# Fitting a nanobody to a helix and an acidic loop

The chemical problem at this site was a mixed surface: a helix presented greasy and charged side chains close together, then ran into a loop bearing carboxylates and exposed backbone. A binder had to cover the nonpolar parts without depriving the polar groups of hydrogen-bond partners. The target was a phosphopantetheine-binding protein from Pseudonocardiaceae, possibly one domain of it, and the binder was a nanobody. All structures and binding effects here were computed, and only experiments could confirm them.

Target sequence: MNTRDQVRLAWAEVLDVESVPDDVNFFELGGDSLLLIVLLERLNAFTERDLEAADLFQHSTVTAQVELLNSPETKRELVELGATNRRGLIGRARQGN

Starting nanobody: QVQLVESGGGVVQAGGSLRLSCAASGSTSGINRMAWYRQAPGNVRRLVAAISRRDGLTNYEDSVRGRFTISRDNAENTVSLQMNSLKPEDTAIYYCNVKVFSYALGGSSRSWGQGTQVTVSS

Modelled complex:
């Protein structure tokens, strides 16, 4: 029901653990790319957003995913610090460097 | 490809009830979320209720909470919306929606029904 609780439960099930710290990277808790895709499926089941794998690579903690799911969807805004330029991935529009 | 067929719409007096049904067919194994949306004249289409396939968790728009109940039958790939205590402001075209997740593509796609009219008269 609460977004944070739903994200925590998805992580706990995917990683097969009893509880999940909110601010630790999924891959540091034993996650891998295959488990990330399972997590992606679980998260897509309870949100109106159409999440992609890139979203979870860029938002790799419970807190970051909760913030993503609760934020209004904004077109192609990237966090400049550390962000991968997604211009090549979307192909149809250029945002400039 | 998933095909969706809605039924159960119609005209009802305020305070009445209707039950909408949506049957999914085709490539249904990847469906992970089923939902009802509605669109009143001059407005955008908005979520009314959704249900997760895996855990059955539901989500409702605040204006329908306590009056509407979403449910699904996994064996028949059918989602229903029981609408009680209907109000004139519930008048809209109601659309069935499903999300289909593909592990191969790492993402979701959506399928929509054609919509069913619900009209609530005073």

Residues are numbered sequentially along each chain, not by an antibody scheme. In the starting model, the nanobody's CDR1 and CDR3 loops met the target's helix around Ile37 to Ala45 and the loop from Thr47 to Asp50, while CDR2 reached toward target Gln6, Glu13 and Arg42. Each step made substitutions in the best design so far, initially the starting nanobody.

## Step 1: Asn32→Tyr

The Asn32→Tyr variant showed much poorer predicted binding and was dropped. In CDR1, Asn32 had hydrogen-bonded to both the side chain and backbone of target Glu41 and rested against Ala45. The variant could not be placed reliably on the target. A bulky ring probably could not reproduce the short amide's geometry.

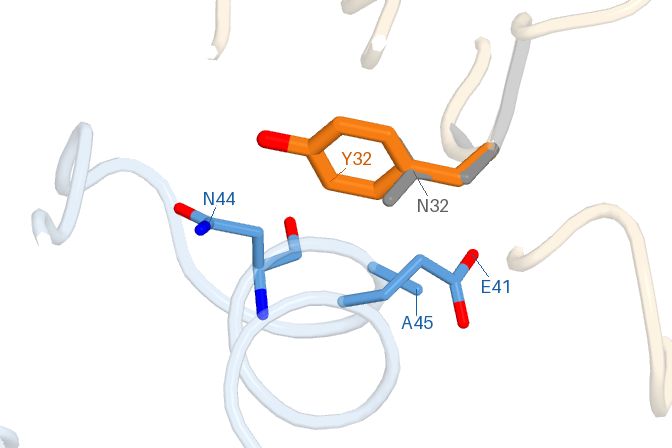
Asn32→Tyr overlaid on the earlier pose near target Glu41, Asn44 and Ala45, with the old side chain gray, the new one orange and target residues blue. Each close-up shows one of several predicted models, with close polar atoms joined by dashes; the text follows the consensus of the predictions, so the two can differ.

## Step 2: Phe101→Leu

The computed outcome of Phe101→Leu was a greatly destabilized complex, so phenylalanine stayed. Its ring, in CDR3, had lain across target Ile37, Leu40 and Glu41. No dependable binding arrangement emerged with leucine, which is also hydrophobic but may have lacked the breadth to cover this helix face.

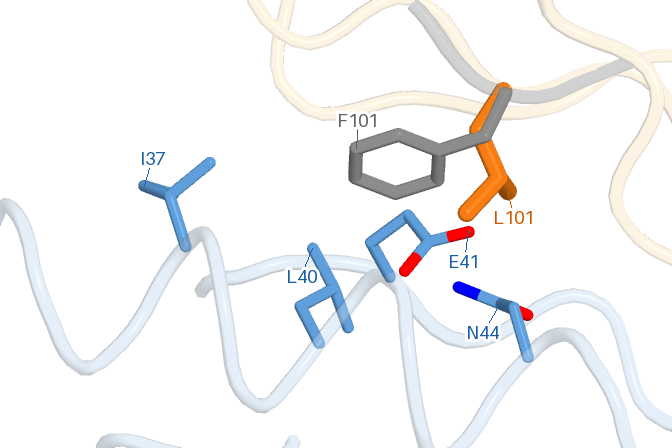
Phe101→Leu overlaid on the earlier pose near target Ile37, Leu40, Glu41 and Asn44.

## Step 3: Arg33→Asn/Arg110→Ser

Arg33→Asn/Arg110→Ser was expected to weaken the complex severely and was not kept. Arg33 in CDR1 had leaned on target Ala45 and Thr47. Arg110 in CDR3 had formed a salt bridge with target Asp50 and a hydrogen bond to the Glu48 backbone. Both replacements gave up reach and charge, but the variant's position was uncertain and neither could be blamed alone.

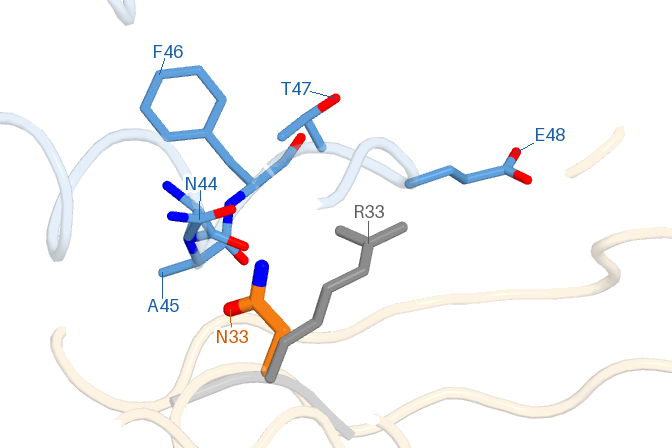
Arg33→Asn overlaid on the earlier pose near target Asn44 through Glu48.

## Step 4: Arg110→His

When Arg110→His was introduced, predicted binding improved, and the variant became the best design so far. Histidine kept the hydrogen bond to the backbone of target Glu48 and replaced the Asp50 salt bridge with a hydrogen bond. The nanobody shifted, and its framework residue Tyr37 gained a hydrogen bond to Glu48. The compact imidazole may have allowed a better overall seating, which could outweigh an ion pair.

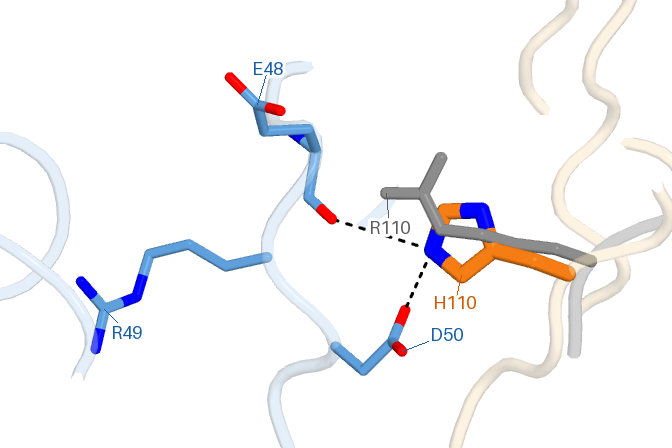
Arg110→His beside target Glu48, Arg49 and Asp50.

## Step 5: Arg33→Asn/Asp55→Glu

Modelled binding by the Arg33→Asn/Asp55→Glu variant trailed far behind that of the best design so far, and the pair was discarded. Arg33 had contacted target Ala45 and Thr47 and hydrogen-bonded to the Phe46 backbone, whereas Asp55 in CDR2 only grazed Phe46. The variant had no well-defined position. Shortening Arg33 was the likelier cause, although the longer acid could also have contributed.

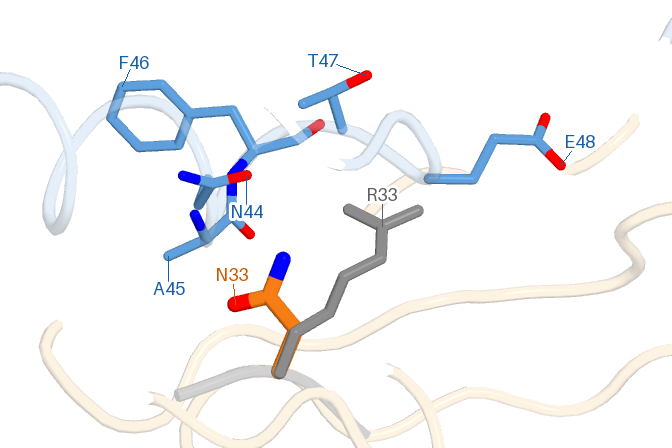
Arg33→Asn overlaid on the earlier pose near target Asn44 through Glu48.

## Step 6: Tyr103→Phe

The Tyr103→Phe variant showed essentially unchanged predicted binding, and tyrosine was retained. This CDR3 ring had touched target Ile37; as phenylalanine it also met Val38 and Glu41. The hydroxyl therefore seemed dispensable, and the longer list of neighbors brought no clear benefit.

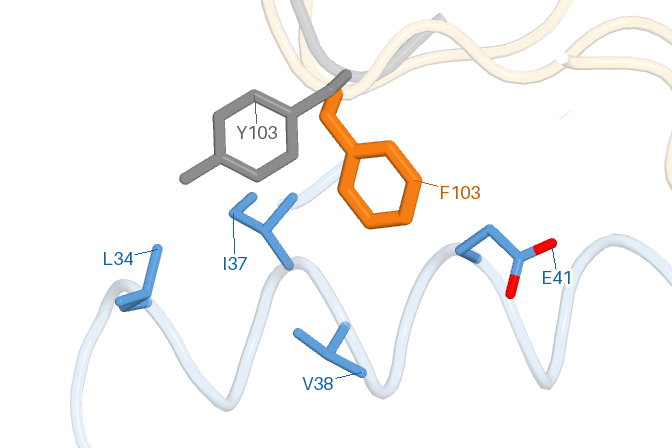
Tyr103→Phe beside target Leu34, Ile37, Val38 and Glu41.

## Step 7: Asn32→Tyr

The computed outcome of Asn32→Tyr, now alongside His110, was again a strongly destabilized complex, and it was rejected. Asn32 had still held target Glu41 by side chain and backbone while touching Ala45. Tyrosine again gave no trustworthy placement, reinforcing the inference that this spot suited a small polar group.

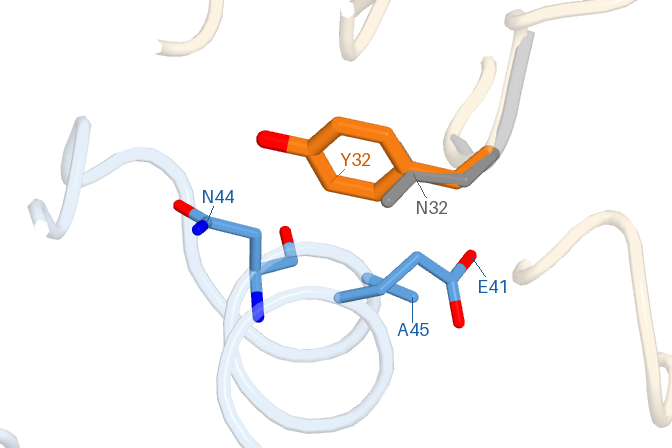
Asn32→Tyr overlaid on the earlier pose near target Glu41, Asn44 and Ala45.

## Step 8: Ser29→Asp/Leu57→Ile

Ser29→Asp/Leu57→Ile was expected to strengthen the complex greatly, and both substitutions were carried forward. Position 29 in CDR1 made no lasting target contact before or after. In CDR2, Leu57 had touched only target Gln6, whereas Ile57 also reached Met1 and Phe46, and the nanobody's Ser52 now settled against Phe46.

Isoleucine branches closer to the backbone than leucine, a shape that may have suited this largely nonpolar patch. An indirect effect of Asp29 remained possible, since neither substitution was tested alone.

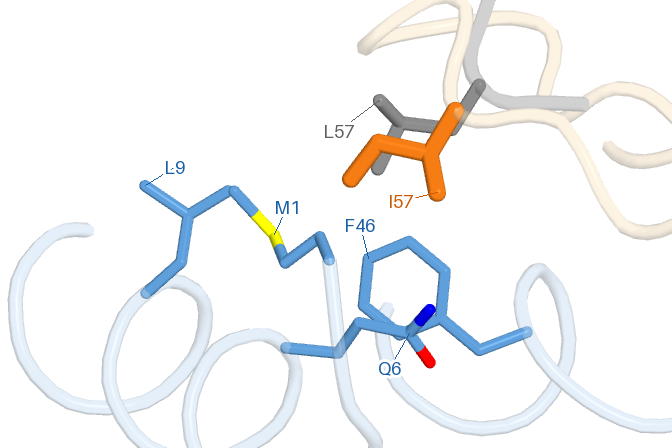
Leu57→Ile beside target Met1, Gln6, Leu9 and Phe46.

## Step 9: Arg33→Ser

When Arg33→Ser was introduced, predicted binding weakened sharply, so arginine stayed. It had hydrogen-bonded to the backbone of target Ala45 and lain against Ala45 and Thr47; serine merely touched Ala45. The nanobody moved, and although His110 gained packing against target Asp50, Tyr37 lost target Glu48 and Ile57 lost Met1. Arginine's long arm probably anchored the binder at the helix end, where backbone carbonyls tend to lack partners.

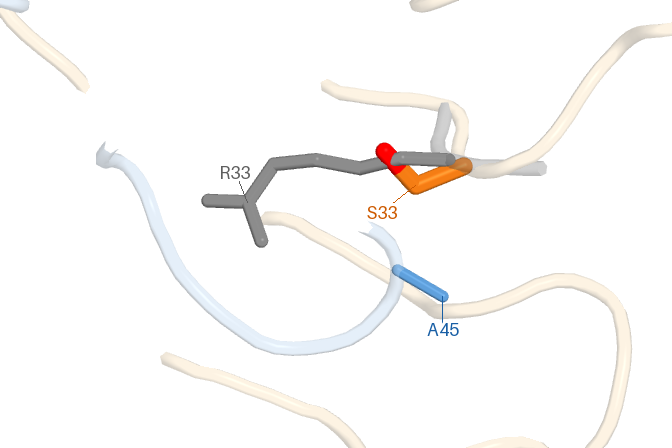
Arg33→Ser beside target Ala45, with the earlier binder overlaid on the new pose.

## Step 10: Phe101→Leu

Modelled binding by the Phe101→Leu variant fell far short of that of the best design so far, and it was set aside. Phenylalanine had spanned target Ile37, Leu40, Glu41 and Asn44, but leucine reached only the polar Glu41 and Asn44. The binder shifted, breaking Asn32's hydrogen bond to the Glu41 side chain and loosening CDR2's hold on target Met1 and Phe46. New hydrogen bonds from the nanobody's Asn32 and Ser108 apparently could not make up for these losses.

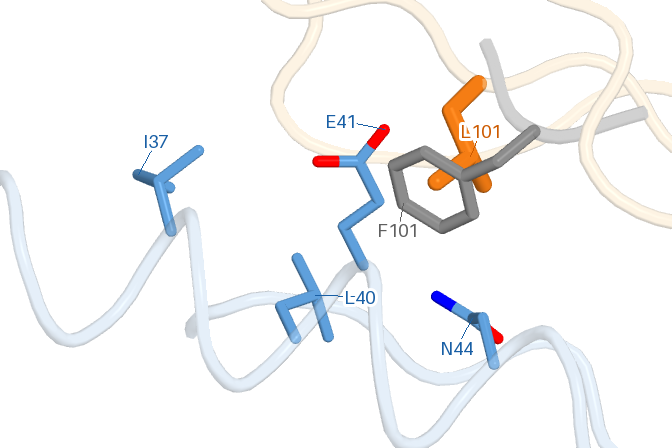
Phe101→Leu beside target Ile37, Leu40, Glu41 and Asn44.

## Step 11: Arg33→Tyr/Phe101→Tyr

The Arg33→Tyr/Phe101→Tyr variant showed far poorer predicted binding and was not adopted. Arg33 had engaged target Ala45 and Thr47, and Phe101 the helix face from Ile37 to Asn44. The model offered no credible arrangement for the variant. Either a rigid ring at 33 or an added hydroxyl at 101 might have fitted badly.

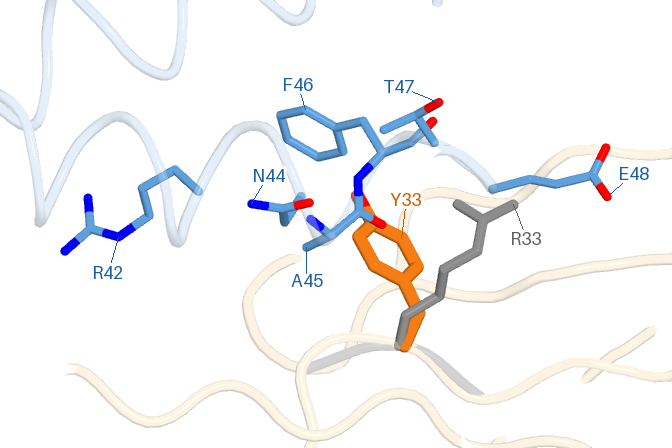
Arg33→Tyr overlaid on the earlier pose near target Arg42 and Asn44 through Glu48.

## Step 12: Tyr103→Gly/His110→Arg

The computed outcome of Tyr103→Gly/His110→Arg was a much less stable complex, and both were dropped. Tyr103 had covered target Ile37, Val38 and Glu41, while His110 hydrogen-bonded to Asp50. The variant's placement was unresolved. Glycine removed a ring and may have loosened CDR3, but its effect could not be separated from arginine's.

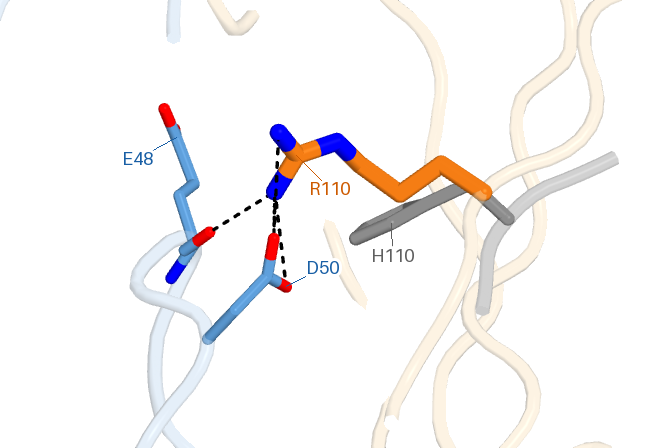
His110→Arg beside target Glu48 and Asp50.

## Step 13: His110→Arg

His110→Arg alone was expected to weaken the complex substantially, so histidine remained. Arginine replaced the hydrogen bond to target Asp50 with a salt bridge and also bonded to the Glu48 backbone, yet the nanobody's Ile57 lost target Met1 and Phe46. An attractive local ion pair seemed to cost packing elsewhere. This also meant that step 12 could not establish a need for the ring at 103.

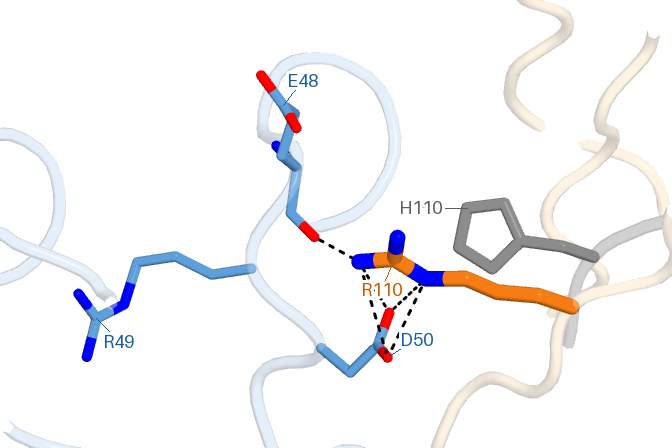
His110→Arg beside target Glu48, Arg49 and Asp50.

## Step 14: Asp55→Ser/Gly106→Asp

When Asp55→Ser/Gly106→Asp was introduced, predicted binding was greatly weakened, and neither was kept. Asp55 had sat near the like-charged target Glu13, and Gly106 in CDR3 just brushed Leu40. No reliable complex emerged. Serine should have eased the repulsion, so a carboxylate near the hydrophobic helix face was a plausible, though unproven, culprit.

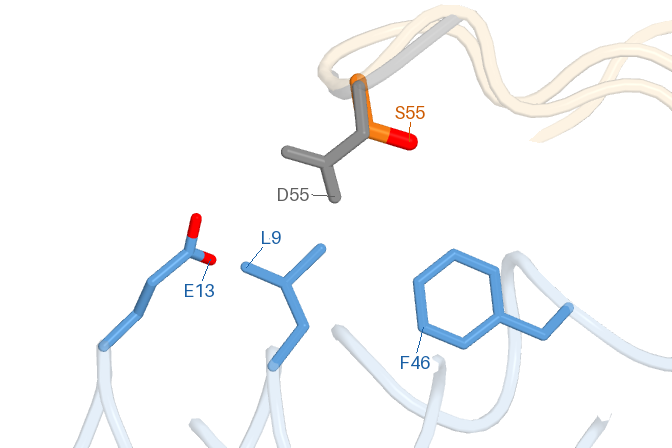
Asp55→Ser overlaid on the earlier pose near target Leu9, Glu13 and Phe46.

## Step 15: Phe101→Ser

Modelled binding by the Phe101→Ser variant lagged far behind that of the best design so far, and it was discarded. Serine touched and hydrogen-bonded to target Glu41 but gave up the ring's contacts with Ile37, Leu40 and Asn44. As the binder shifted, its Asn32 and Lys99 lost hydrogen bonds to the Glu41 and Asn44 side chains, respectively, and Tyr103 left target Val38. As with leucine, the result suggested that the ring positioned the surrounding interface.

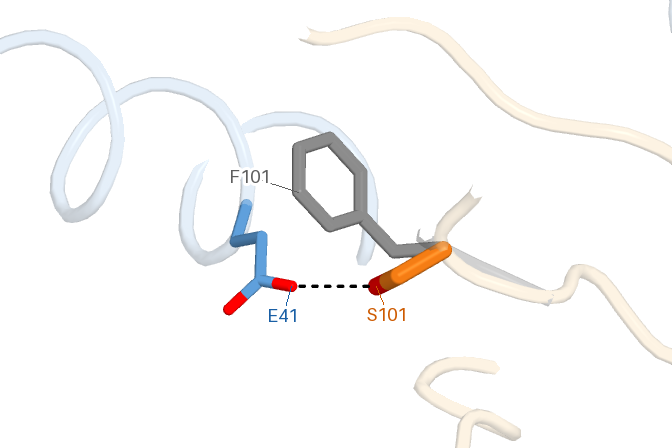
Phe101→Ser beside target Glu41, with the earlier binder overlaid on the new pose.

## Step 16: Arg54→Met

The Arg54→Met variant showed much poorer predicted binding, and arginine was kept. In CDR2, Arg54 had formed a salt bridge with target Glu13 and lain against Arg42 despite their like charges. Methionine found no lasting partner. The nanobody shifted, trading framework packing on target Glu48 and Arg33's bond to the Ala45 backbone for other contacts around Asn44 and Glu48. The salt bridge probably mattered more than the nearby repulsion.

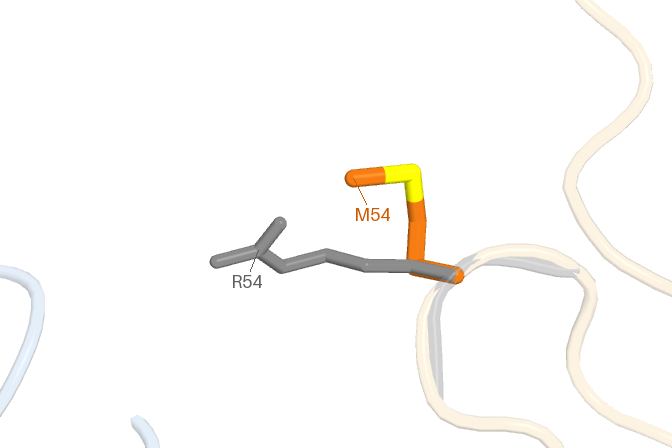
Arg54→Met with the earlier binder overlaid on the new pose and no target residue near enough to draw.

## Step 17: Gly106→Leu

The computed outcome of Gly106→Leu was a more stable complex, and the substitution was kept. Glycine had only skimmed target Leu40, whereas leucine packed against Ile37, and the nanobody's Ser108 gained a hydrogen bond to target Asn44. Meanwhile, Phe101 gave up target Ile37 and Tyr103 gave up Val38. Leucine probably supplied a well-placed hydrophobic cover, allowing CDR3 to redistribute its contacts.

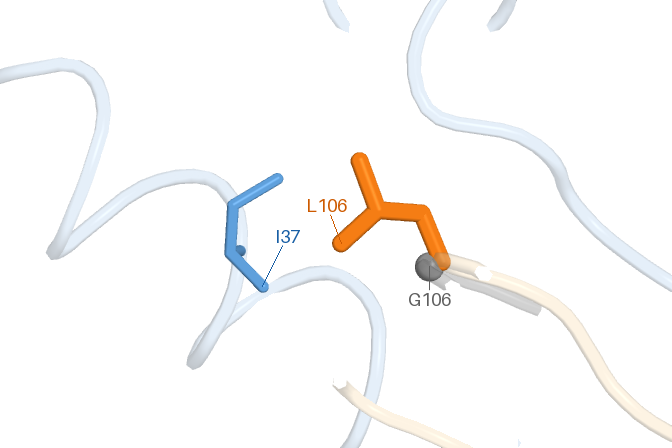
Gly106→Leu beside target Ile37, with the earlier binder overlaid on the new pose.

## The resulting design

The best design overall carried Ser29→Asp/Leu57→Ile/Gly106→Leu/Arg110→His. It was predicted to bind far better than the starting nanobody, and its interface was modelled with confidence.

Final nanobody: QVQLVESGGGVVQAGGSLRLSCAASGSTDGINRMAWYRQAPGNVRRLVAAISRRDGITNYEDSVRGRFTISRDNAENTVSLQMNSLKPEDTAIYYCNVKVFSYALLGSSHSWGQGTQVTVSS

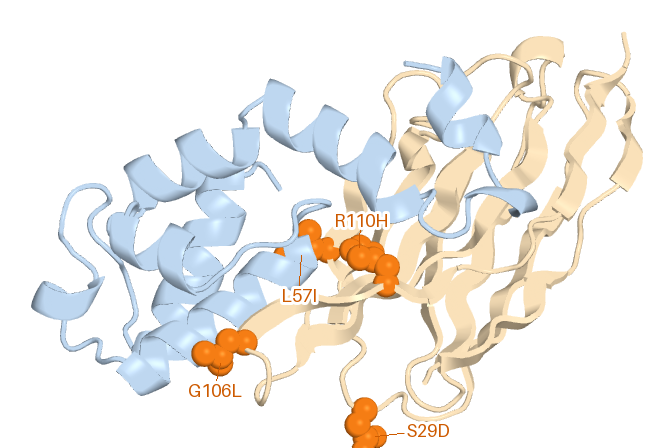
The whole final complex, with the target pale blue, the binder pale orange and side chains that differ from the start as orange spheres.

## What this target wants from a binder

On the target's helix face from Ile37 to Asn44, the predictions favored nonpolar cover: phenylalanine at binder position 101, leucine at 106, and either tyrosine or phenylalanine at 103. They also favored Ile57 against target Met1, Gln6 and Phe46, though only in company with Asp29.

The favored polar contacts depended on size and reach. The binder's small Asn32 held target Glu41, its long Arg33 met the backbone from Ala45 to Thr47, and Arg54 paired with target Glu13. Histidine at 110 was preferred to arginine opposite target Asp50. The binder's Lys99 bonded to target Asn44 and the loop backbone and formed a salt bridge with Asp50, but it was never varied.

The predictions argued against bulk at 32, short side chains at 33, smaller residues at 101 and loss of the charge at 54, and, less certainly, against an acid at 106. They favored judging a new hydrogen bond or salt bridge by what happened to the rest of the interface.